Side-chain replacements in a nanobody against a bacterial tetratricopeptide repeat protein

The target is a bacterial tetratricopeptide repeat protein, or possibly one domain of it: GEALEAFDDVIARLPNLAAAHDLRARTLAALGRHREALRGFERALAIEPRNIEMLCNRGTALSLLDRQEEAIEAFEQGLA

The starting nanobody (VHH), numbered sequentially along its chain, is: EVQLVESGGGLVQPGGSLTLSCAASGFSVSTNAMAWYRQAPGKKRELVAYIMPGGFTAYMKSVKGRFTISRDNAKNSVYLQMNSLRAEDTAVYYCAAADFSREKAYWGQGTLVTVSS

Modelled complex:
Amino acid sequence: GEALEAFDDVIARLPNLAAAHDLRARTLAALGRHREALRGFERALAIEPRNIEMLCNRGTALSLLDRQEEAIEAFEQGLA
Amino acid sequence: EVQLVESGGGLVQPGGSLTLSCAASGFSVSTNAMAWYRQAPGKKRELVAYIMPGGFTAYMKSVKGRFTISRDNAKNSVYLQMNSLRAEDTAVYYCAAADFSREKAYWGQGTLVTVSS
């Protein structure tokens, strides 16, 4: 709802702010929209590829989508 | 200095239960991702379960429904409740942390779980 609109506004003005993509994706995940959340985390990681929290968040989204091997790899990258 | 100290390992019969504990110091379990890994002899280390700051948990397929990861923020500790243990669960179990603010991973020393009749 309003949180997604706020993040969209931030992204429109600052499209390379990885944190905005990550926070938007976390909001989508909280709403149960896990495939959309995954795409958001991947956008954040395209900007900050080694961000530990974002890697773990991507892993969580993959796990919820029943993509367990990819989830394990994402989480292990965060622990590397 | 960050330390993770595991305890609770031991010898147990198939079908039995154990609770592993991981006491953390030097960082907060409430704001970071915490995990249990295991390594059986001659095998690669594998992720068993993890817990995120918001409370989300996930499990490897072979332990889902038998193991439960949990967190006690007041004691700055993480637990792994292992039920219905099988011989293939025999391994050294490691507590691990992904520290988001320091962007660093930490590992404990390991605790041995042996499931044998």

All structures and binding effects described here are computed, and it would take experiments to confirm them.

The first design carries A97I in the binder's CDR3, where Ala97 only grazes target Leu79. Predicted affinity falls sharply, and the starting design remains the running best. The variant cannot be placed reliably on the target, so its contacts are unknown, but a branched side chain may need more room than this position offers.

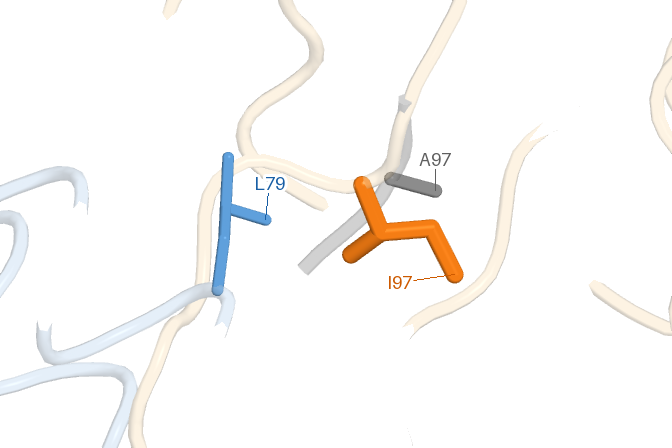
A97I is overlaid on the earlier design's pose near target Leu79, with the old side chain gray, the new one orange and the target blue. Throughout, dashed lines are the polar contacts of just the one model drawn; the discussion ignores those that don't recur across predictions.

Y50D replaces a CDR2 tyrosine that rests against target Phe75 and hydrogen-bonds to the backbone of target Gly59. This design is predicted to bind worse. No dependable structure emerges, though a short, charged aspartate is plausibly a poor substitute for a ring beside a phenylalanine.

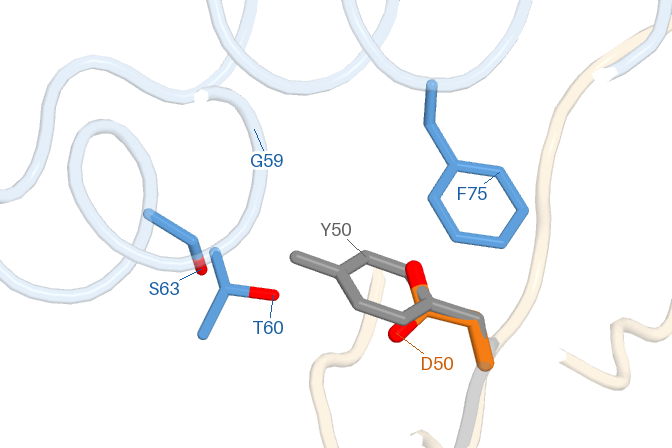
Y50D is overlaid on the earlier pose beside target Gly59, Thr60, Ser63 and Phe75.

In CDR3, F100W alters the ring that lies across target Ile52, Glu53 and Cys56. The modelled interface deteriorates badly. The binding geometry is uncertain, but the larger indole may not fit where a phenyl ring does.

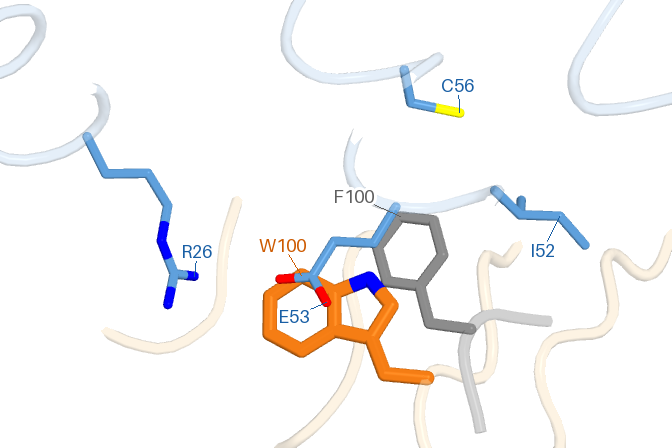
F100W is shown with target Arg26, Ile52, Glu53 and Cys56.

A98D+F100Y changes the same phenylalanine together with binder Ala98, which touches target Leu79. Predicted affinity falls steeply, and the complex cannot be modelled with confidence. A carboxylate beside leucine and an added hydroxyl on the ring could each be costly to bury, but their effects cannot be separated.

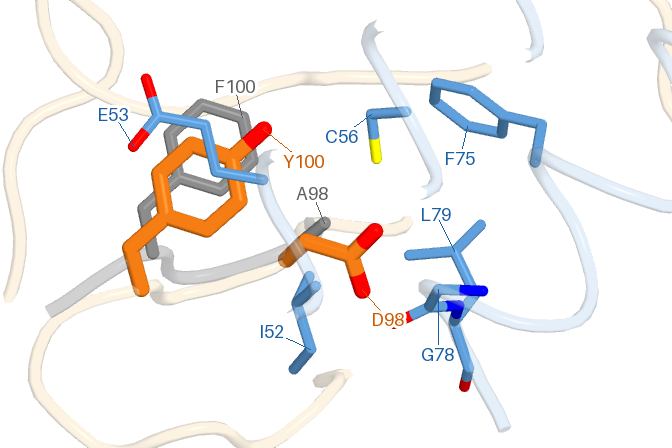
A98D+F100Y is overlaid on the earlier pose among target Ile52, Glu53, Cys56, Phe75, Gly78 and Leu79.

F56H exchanges a CDR2 ring that sits against target Thr60 and Leu64. Predicted affinity is essentially unchanged, and the running best keeps Phe56. The histidine retains those neighbours and also touches and hydrogen-bonds to target Ser63, while binder Met52 reaches target Phe75. The polar gain may simply offset poorer hydrophobic cover of the leucine.

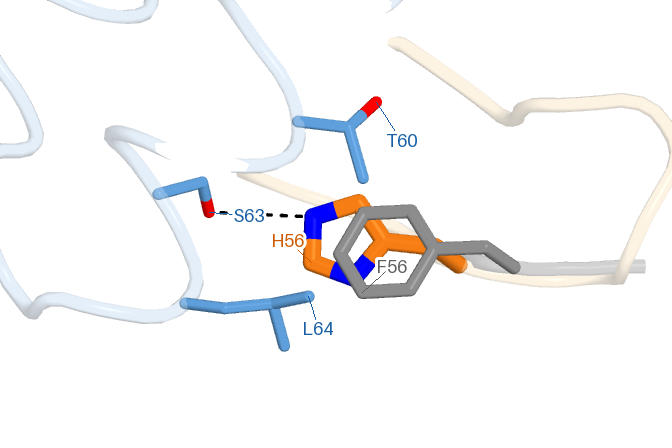
F56H appears beside target Thr60, Ser63 and Leu64.

F100R puts arginine in place of the binder's ring on target Ile52, Glu53 and Cys56. The design is predicted to bind much worse, and it yields no trustworthy placement. Any attraction to the target glutamate apparently fails to make up for losing a compact nonpolar group.

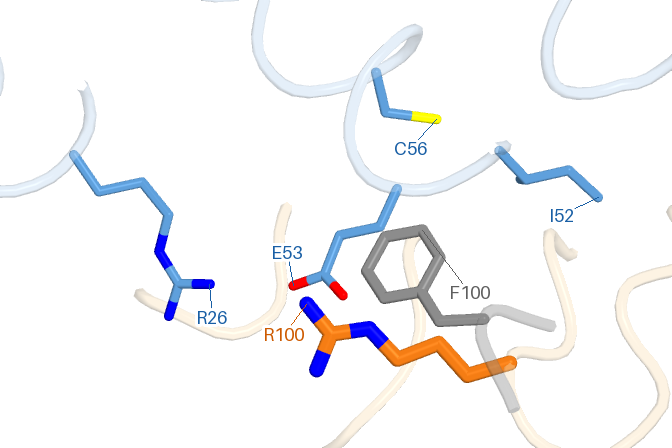
F100R is overlaid on the earlier pose near target Arg26, Ile52, Glu53 and Cys56.

A105M lengthens a CDR3 alanine in contact with target Leu79. Predicted affinity falls by a wide margin. The new contacts cannot be established, but the methyl group may already fill the available space.

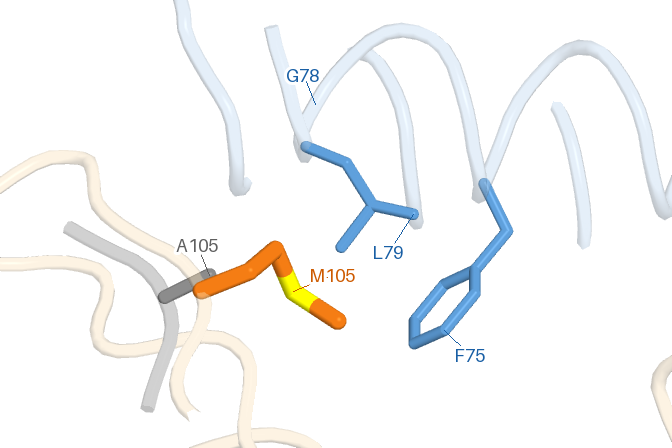
A105M is shown with target Phe75, Gly78 and Leu79.

A58F+A98K replaces two binder alanines: Ala58 in CDR2, which just brushes target Ser63, and Ala98 in CDR3, which meets target Leu79. The modelled interface improves, and both replacements enter the running best. Phe58 spreads over target Ser63, Gln68, Ile72 and Phe75. Lys98 runs along target Ile52, Cys56 and Leu79 and hydrogen-bonds to the backbone of Phe75. Elsewhere, binder Tyr50 gains target Cys56 and binder Trp107 gains target Leu79, while binder Ala33 and Ala35 lose target Phe75 and binder Leu47 loses target Ile72. The larger side chains probably fill space that the alanines leave empty, though neither can be credited alone.

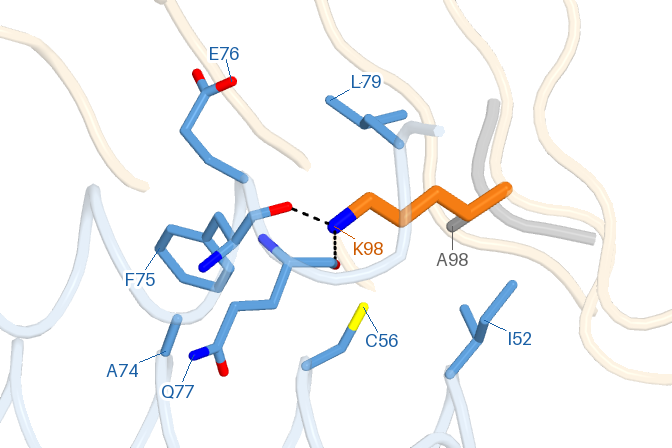
A98K is shown among target residues including Ile52, Cys56, Phe75 and Leu79.

E103N shortens a CDR3 glutamate that leans on target Ile52 and hydrogen-bonds to its backbone. Predicted affinity rises, so Asn103 is carried forward. It keeps both interactions and adds a hydrogen bond to the backbone of target Arg50, in the adjoining loop, although binder Tyr50 loses target Cys56. A neutral amide can both donate and accept hydrogen bonds, which likely suits this stretch of backbone better than a carboxylate.

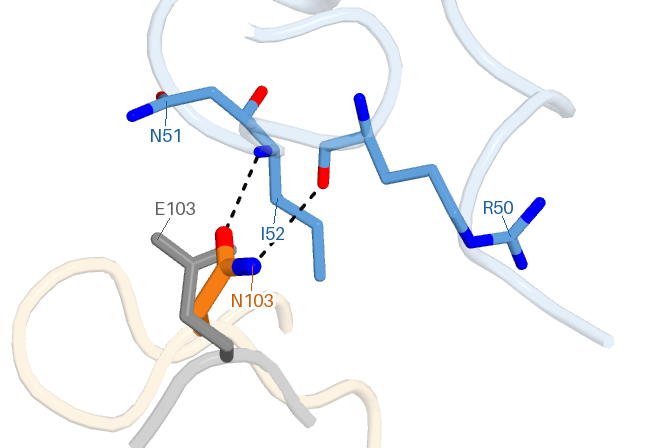
E103N appears next to target Arg50, Asn51 and Ile52.

M52Y replaces the CDR2 methionine that touches target Cys56. The result is predicted to bind worse than the running best. Tyr52 keeps that contact and hydrogen-bonds to target Asn57, and binder Tyr50 regains target Cys56. These contacts do not explain the loss, though the long, rigid side chain may be awkward to accommodate.

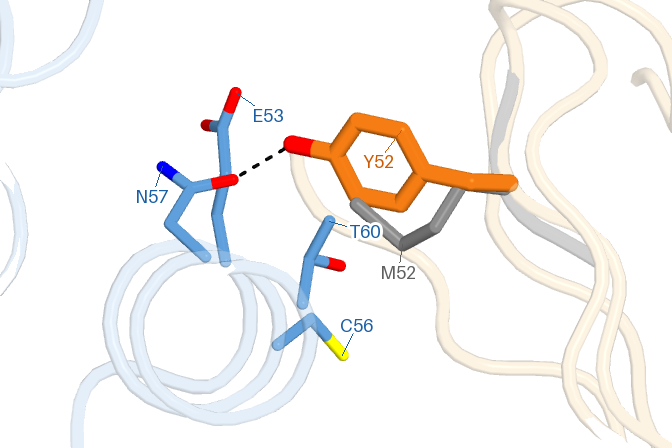
M52Y is shown with target Glu53, Cys56, Asn57 and Thr60.

M52H swaps the same methionine, against target Cys56, for histidine. This design is predicted to bind better and becomes the running best. His52 contacts target Cys56 and Thr60 and hydrogen-bonds to target Asn57, and binder Tyr50 again picks up target Cys56. Since tyrosine also bonds to Asn57, the advantage probably lies in doing so with a smaller ring that settles against Thr60.

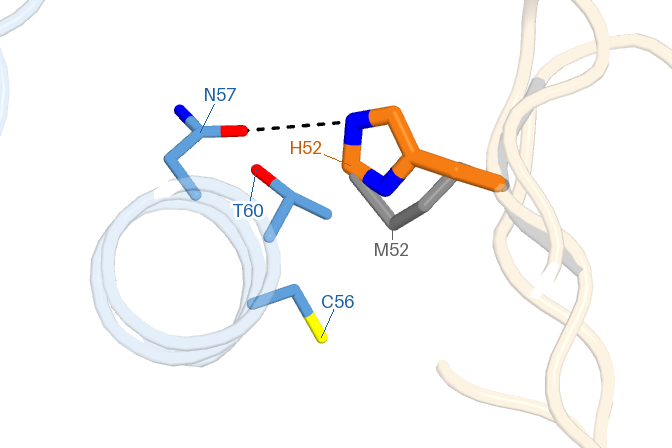
M52H is shown with target Cys56, Asn57 and Thr60.

F100T puts a small polar residue where binder Phe100 covers target Ile52, Glu53 and Cys56. The modelled interface deteriorates severely. Thr100 reaches only Glu53, and binder His52 loses its packing against target Cys56 and Thr60. The phenyl ring seems both to cover its own patch and to help seat CDR2. With the tryptophan and arginine results, this suggests a narrow tolerance for size and polarity.

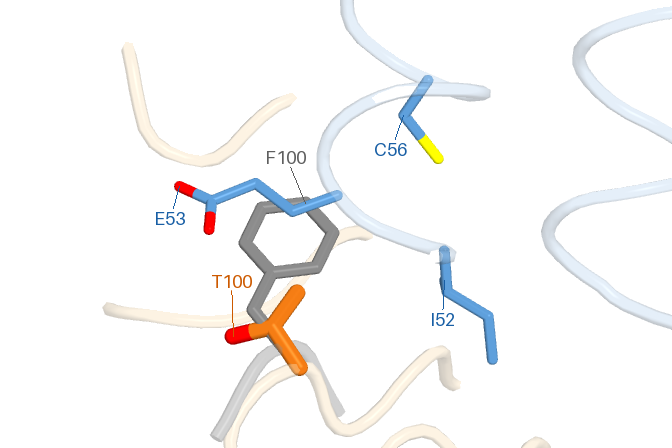
F100T appears beside target Ile52, Glu53 and Cys56.

N103A removes the binder amide that touches target Ile52 and hydrogen-bonds to the backbone of target Arg50 and Ile52. Predicted affinity falls, and Asn103 stays. Alanine makes only marginal contact with Ile52 and the hydrogen bonds are gone, supporting the inference that backbone recognition matters here.

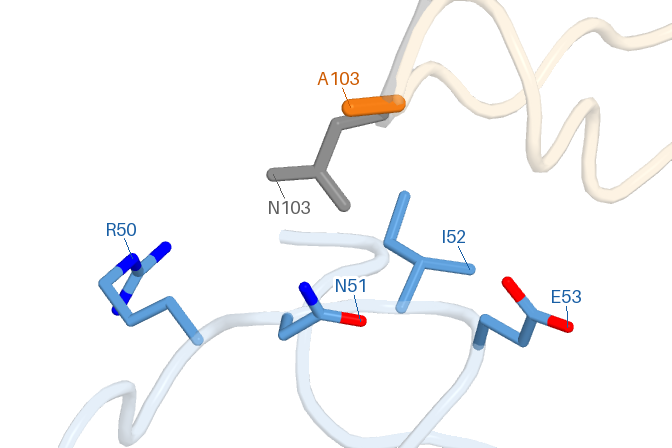
N103A is shown with target Arg50, Asn51, Ile52 and Glu53.

Y50M replaces binder Tyr50, which now lies against target Cys56 and Phe75. The design is predicted to bind worse. Met50 holds only Phe75, and binder His52 loses both its hydrogen bond to target Asn57 and its contact with Thr60. A new hydrogen bond from framework Tyr37 to target Glu76 does not appear to compensate. The tyrosine ring at position 50 may help orient the nearby histidine.

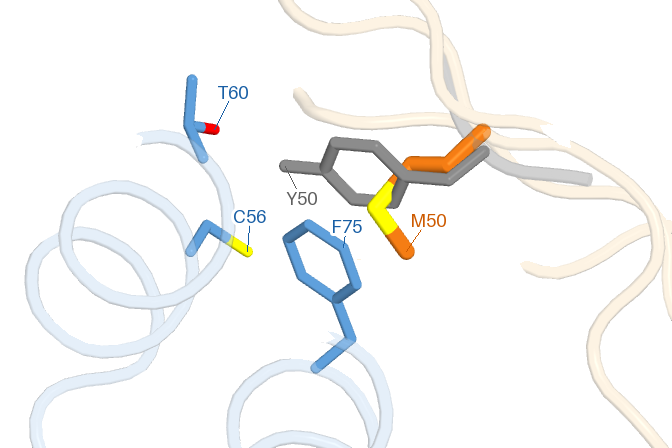
Y50M is shown with target Cys56, Thr60 and Phe75.

H52T changes the binder histidine that contacts target Cys56 and Thr60 and bonds to Asn57. A large fall in predicted affinity follows. Thr52 scarcely reaches target Thr60 and makes none of the other contacts. Threonine can form hydrogen bonds, but it is probably too short to span this gap.

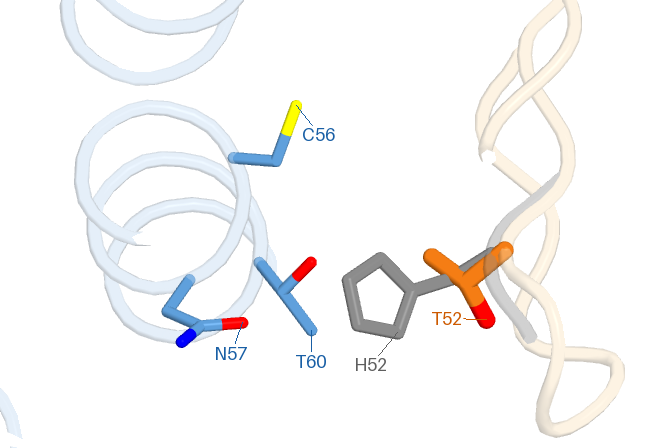
H52T appears beside target Cys56, Asn57 and Thr60.

F58L substitutes leucine for the CDR2 ring resting on target Ser63, Ile72 and Phe75. The modelled interface deteriorates, so Phe58 remains. Leucine keeps only Phe75, while binder Leu47 recovers target Ile72. Hydrophobicity alone seems insufficient, and the breadth of the ring likely counts.

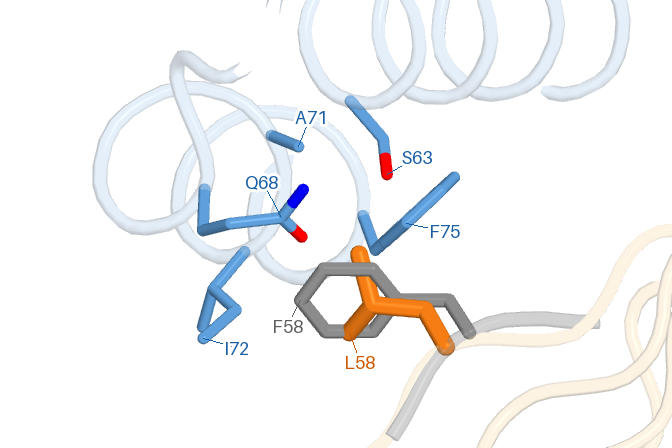
F58L is shown among target Ser63, Gln68, Ala71, Ile72 and Phe75.

Y50R+F56W changes two CDR2 aromatics: Tyr50, on target Cys56 and Phe75, and Phe56, on target Thr60, Ser63 and Leu64. The pair is predicted to bind far worse. Arg50 retains only Phe75, and Trp56 trades Leu64 for Phe75. Binder His52 gives up target Cys56 and Asn57, instead hydrogen-bonding to Thr60 and touching Phe75. In the framework, Leu47 loses target Phe75 and Tyr37 bonds to target Glu76. The rearrangement around CDR2 may be the cost, but it cannot be assigned to either replacement.

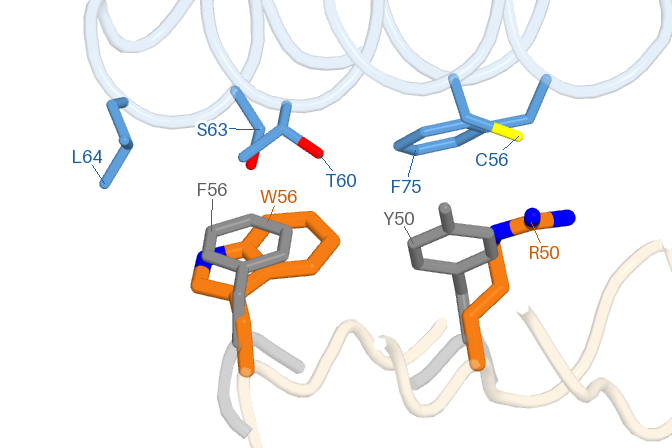
Y50R+F56W is shown with target Cys56, Thr60, Ser63, Leu64 and Phe75.

K98F replaces the CDR3 lysine that lies along target Ile52, Cys56 and Leu79 and bonds to the backbone of target Phe75. Predicted affinity rises, and Phe98 joins the running best. The hydrogen bond disappears, but the ring contacts target Ile52, Cys56, Phe75, Gly78 and Leu79. Binder Leu47 also gains target Ile72, and binder Ala96 gains target Leu79. This largely nonpolar space between helices probably suits a phenyl ring, which fills it without burying a charge.

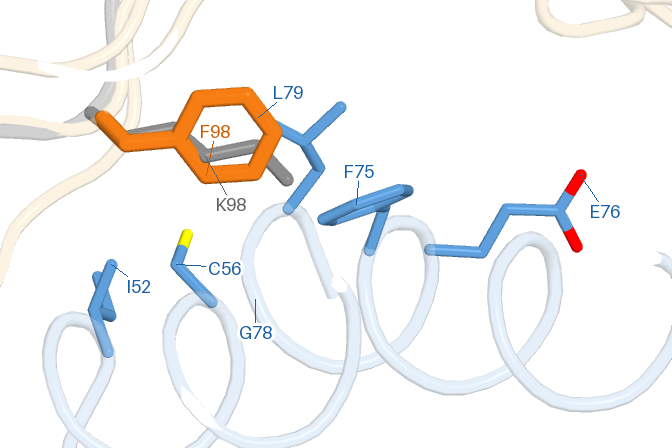
K98F appears among target Ile52, Cys56, Phe75, Glu76, Gly78 and Leu79.

Y50K puts lysine in place of the binder tyrosine on target Cys56 and Phe75. The modelled interface deteriorates, and Tyr50 is kept. Lys50 touches only Phe75. Binder His52 loses its bond to target Asn57, exchanges packing against Thr60 for a hydrogen bond to it, and meets Phe75. As with methionine, removing the ring appears to unsettle the histidine.

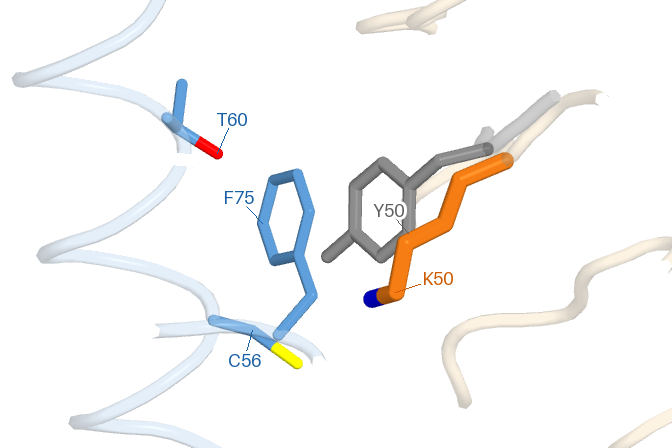
Y50K is shown with target Cys56, Thr60 and Phe75.

The best design overall differs from the start by M52H+A58F+A98F+E103N. It is predicted to bind far better than the starting nanobody, and its interface is modelled with confidence.

Its sequence is: EVQLVESGGGLVQPGGSLTLSCAASGFSVSTNAMAWYRQAPGKKRELVAYIHPGGFTFYMKSVKGRFTISRDNAKNSVYLQMNSLRAEDTAVYYCAAFDFSRNKAYWGQGTLVTVSS

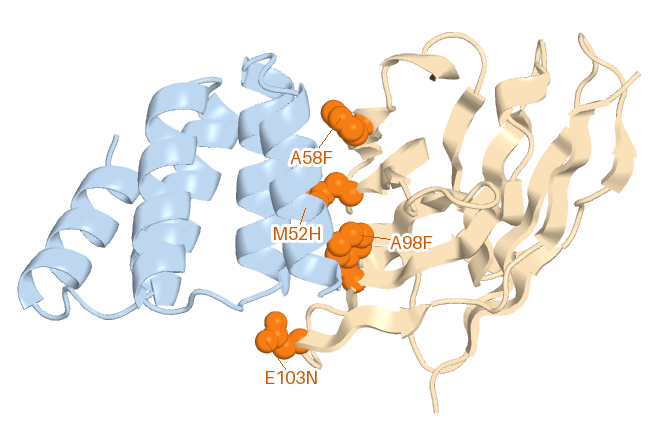
The whole final complex is shown with the target pale blue, the binder pale orange and the side chains that differ from the start as orange spheres.

The predictions favor a binder that covers this target's helical face with aromatic rings of moderate size. In CDR3, Phe98 fills the space bounded by target Ile52, Cys56, Phe75, Gly78 and Leu79, while Phe100 covers target Ile52, Glu53 and Cys56. In CDR2, Tyr50 spans target Cys56 and Phe75, and Phe58 reaches target Ser63, Gln68, Ile72 and Phe75. Binder position 56, over target Thr60, Ser63 and Leu64, does about equally well with phenylalanine or histidine in the one comparison made. Framework Tyr37 and Trp107 add cover at target Leu79, and framework Leu47 at target Ile72 and Phe75.

Polar side chains are favored where their length matches a specific partner: binder His52 for target Asn57, and binder Asn103 for the backbone of target Arg50 and Ile52. Alanine is preferred to the larger residues tried at binder positions 97 and 105, beside target Leu79. The predictions argue against charged or flexible substitutes for binder Tyr50, tyrosine or threonine at 52, leucine at 58, alanine at 103, and tryptophan, arginine or threonine at 100. An added hydrogen bond does not by itself raise predicted affinity here, and seems to help only when the side chain also fits.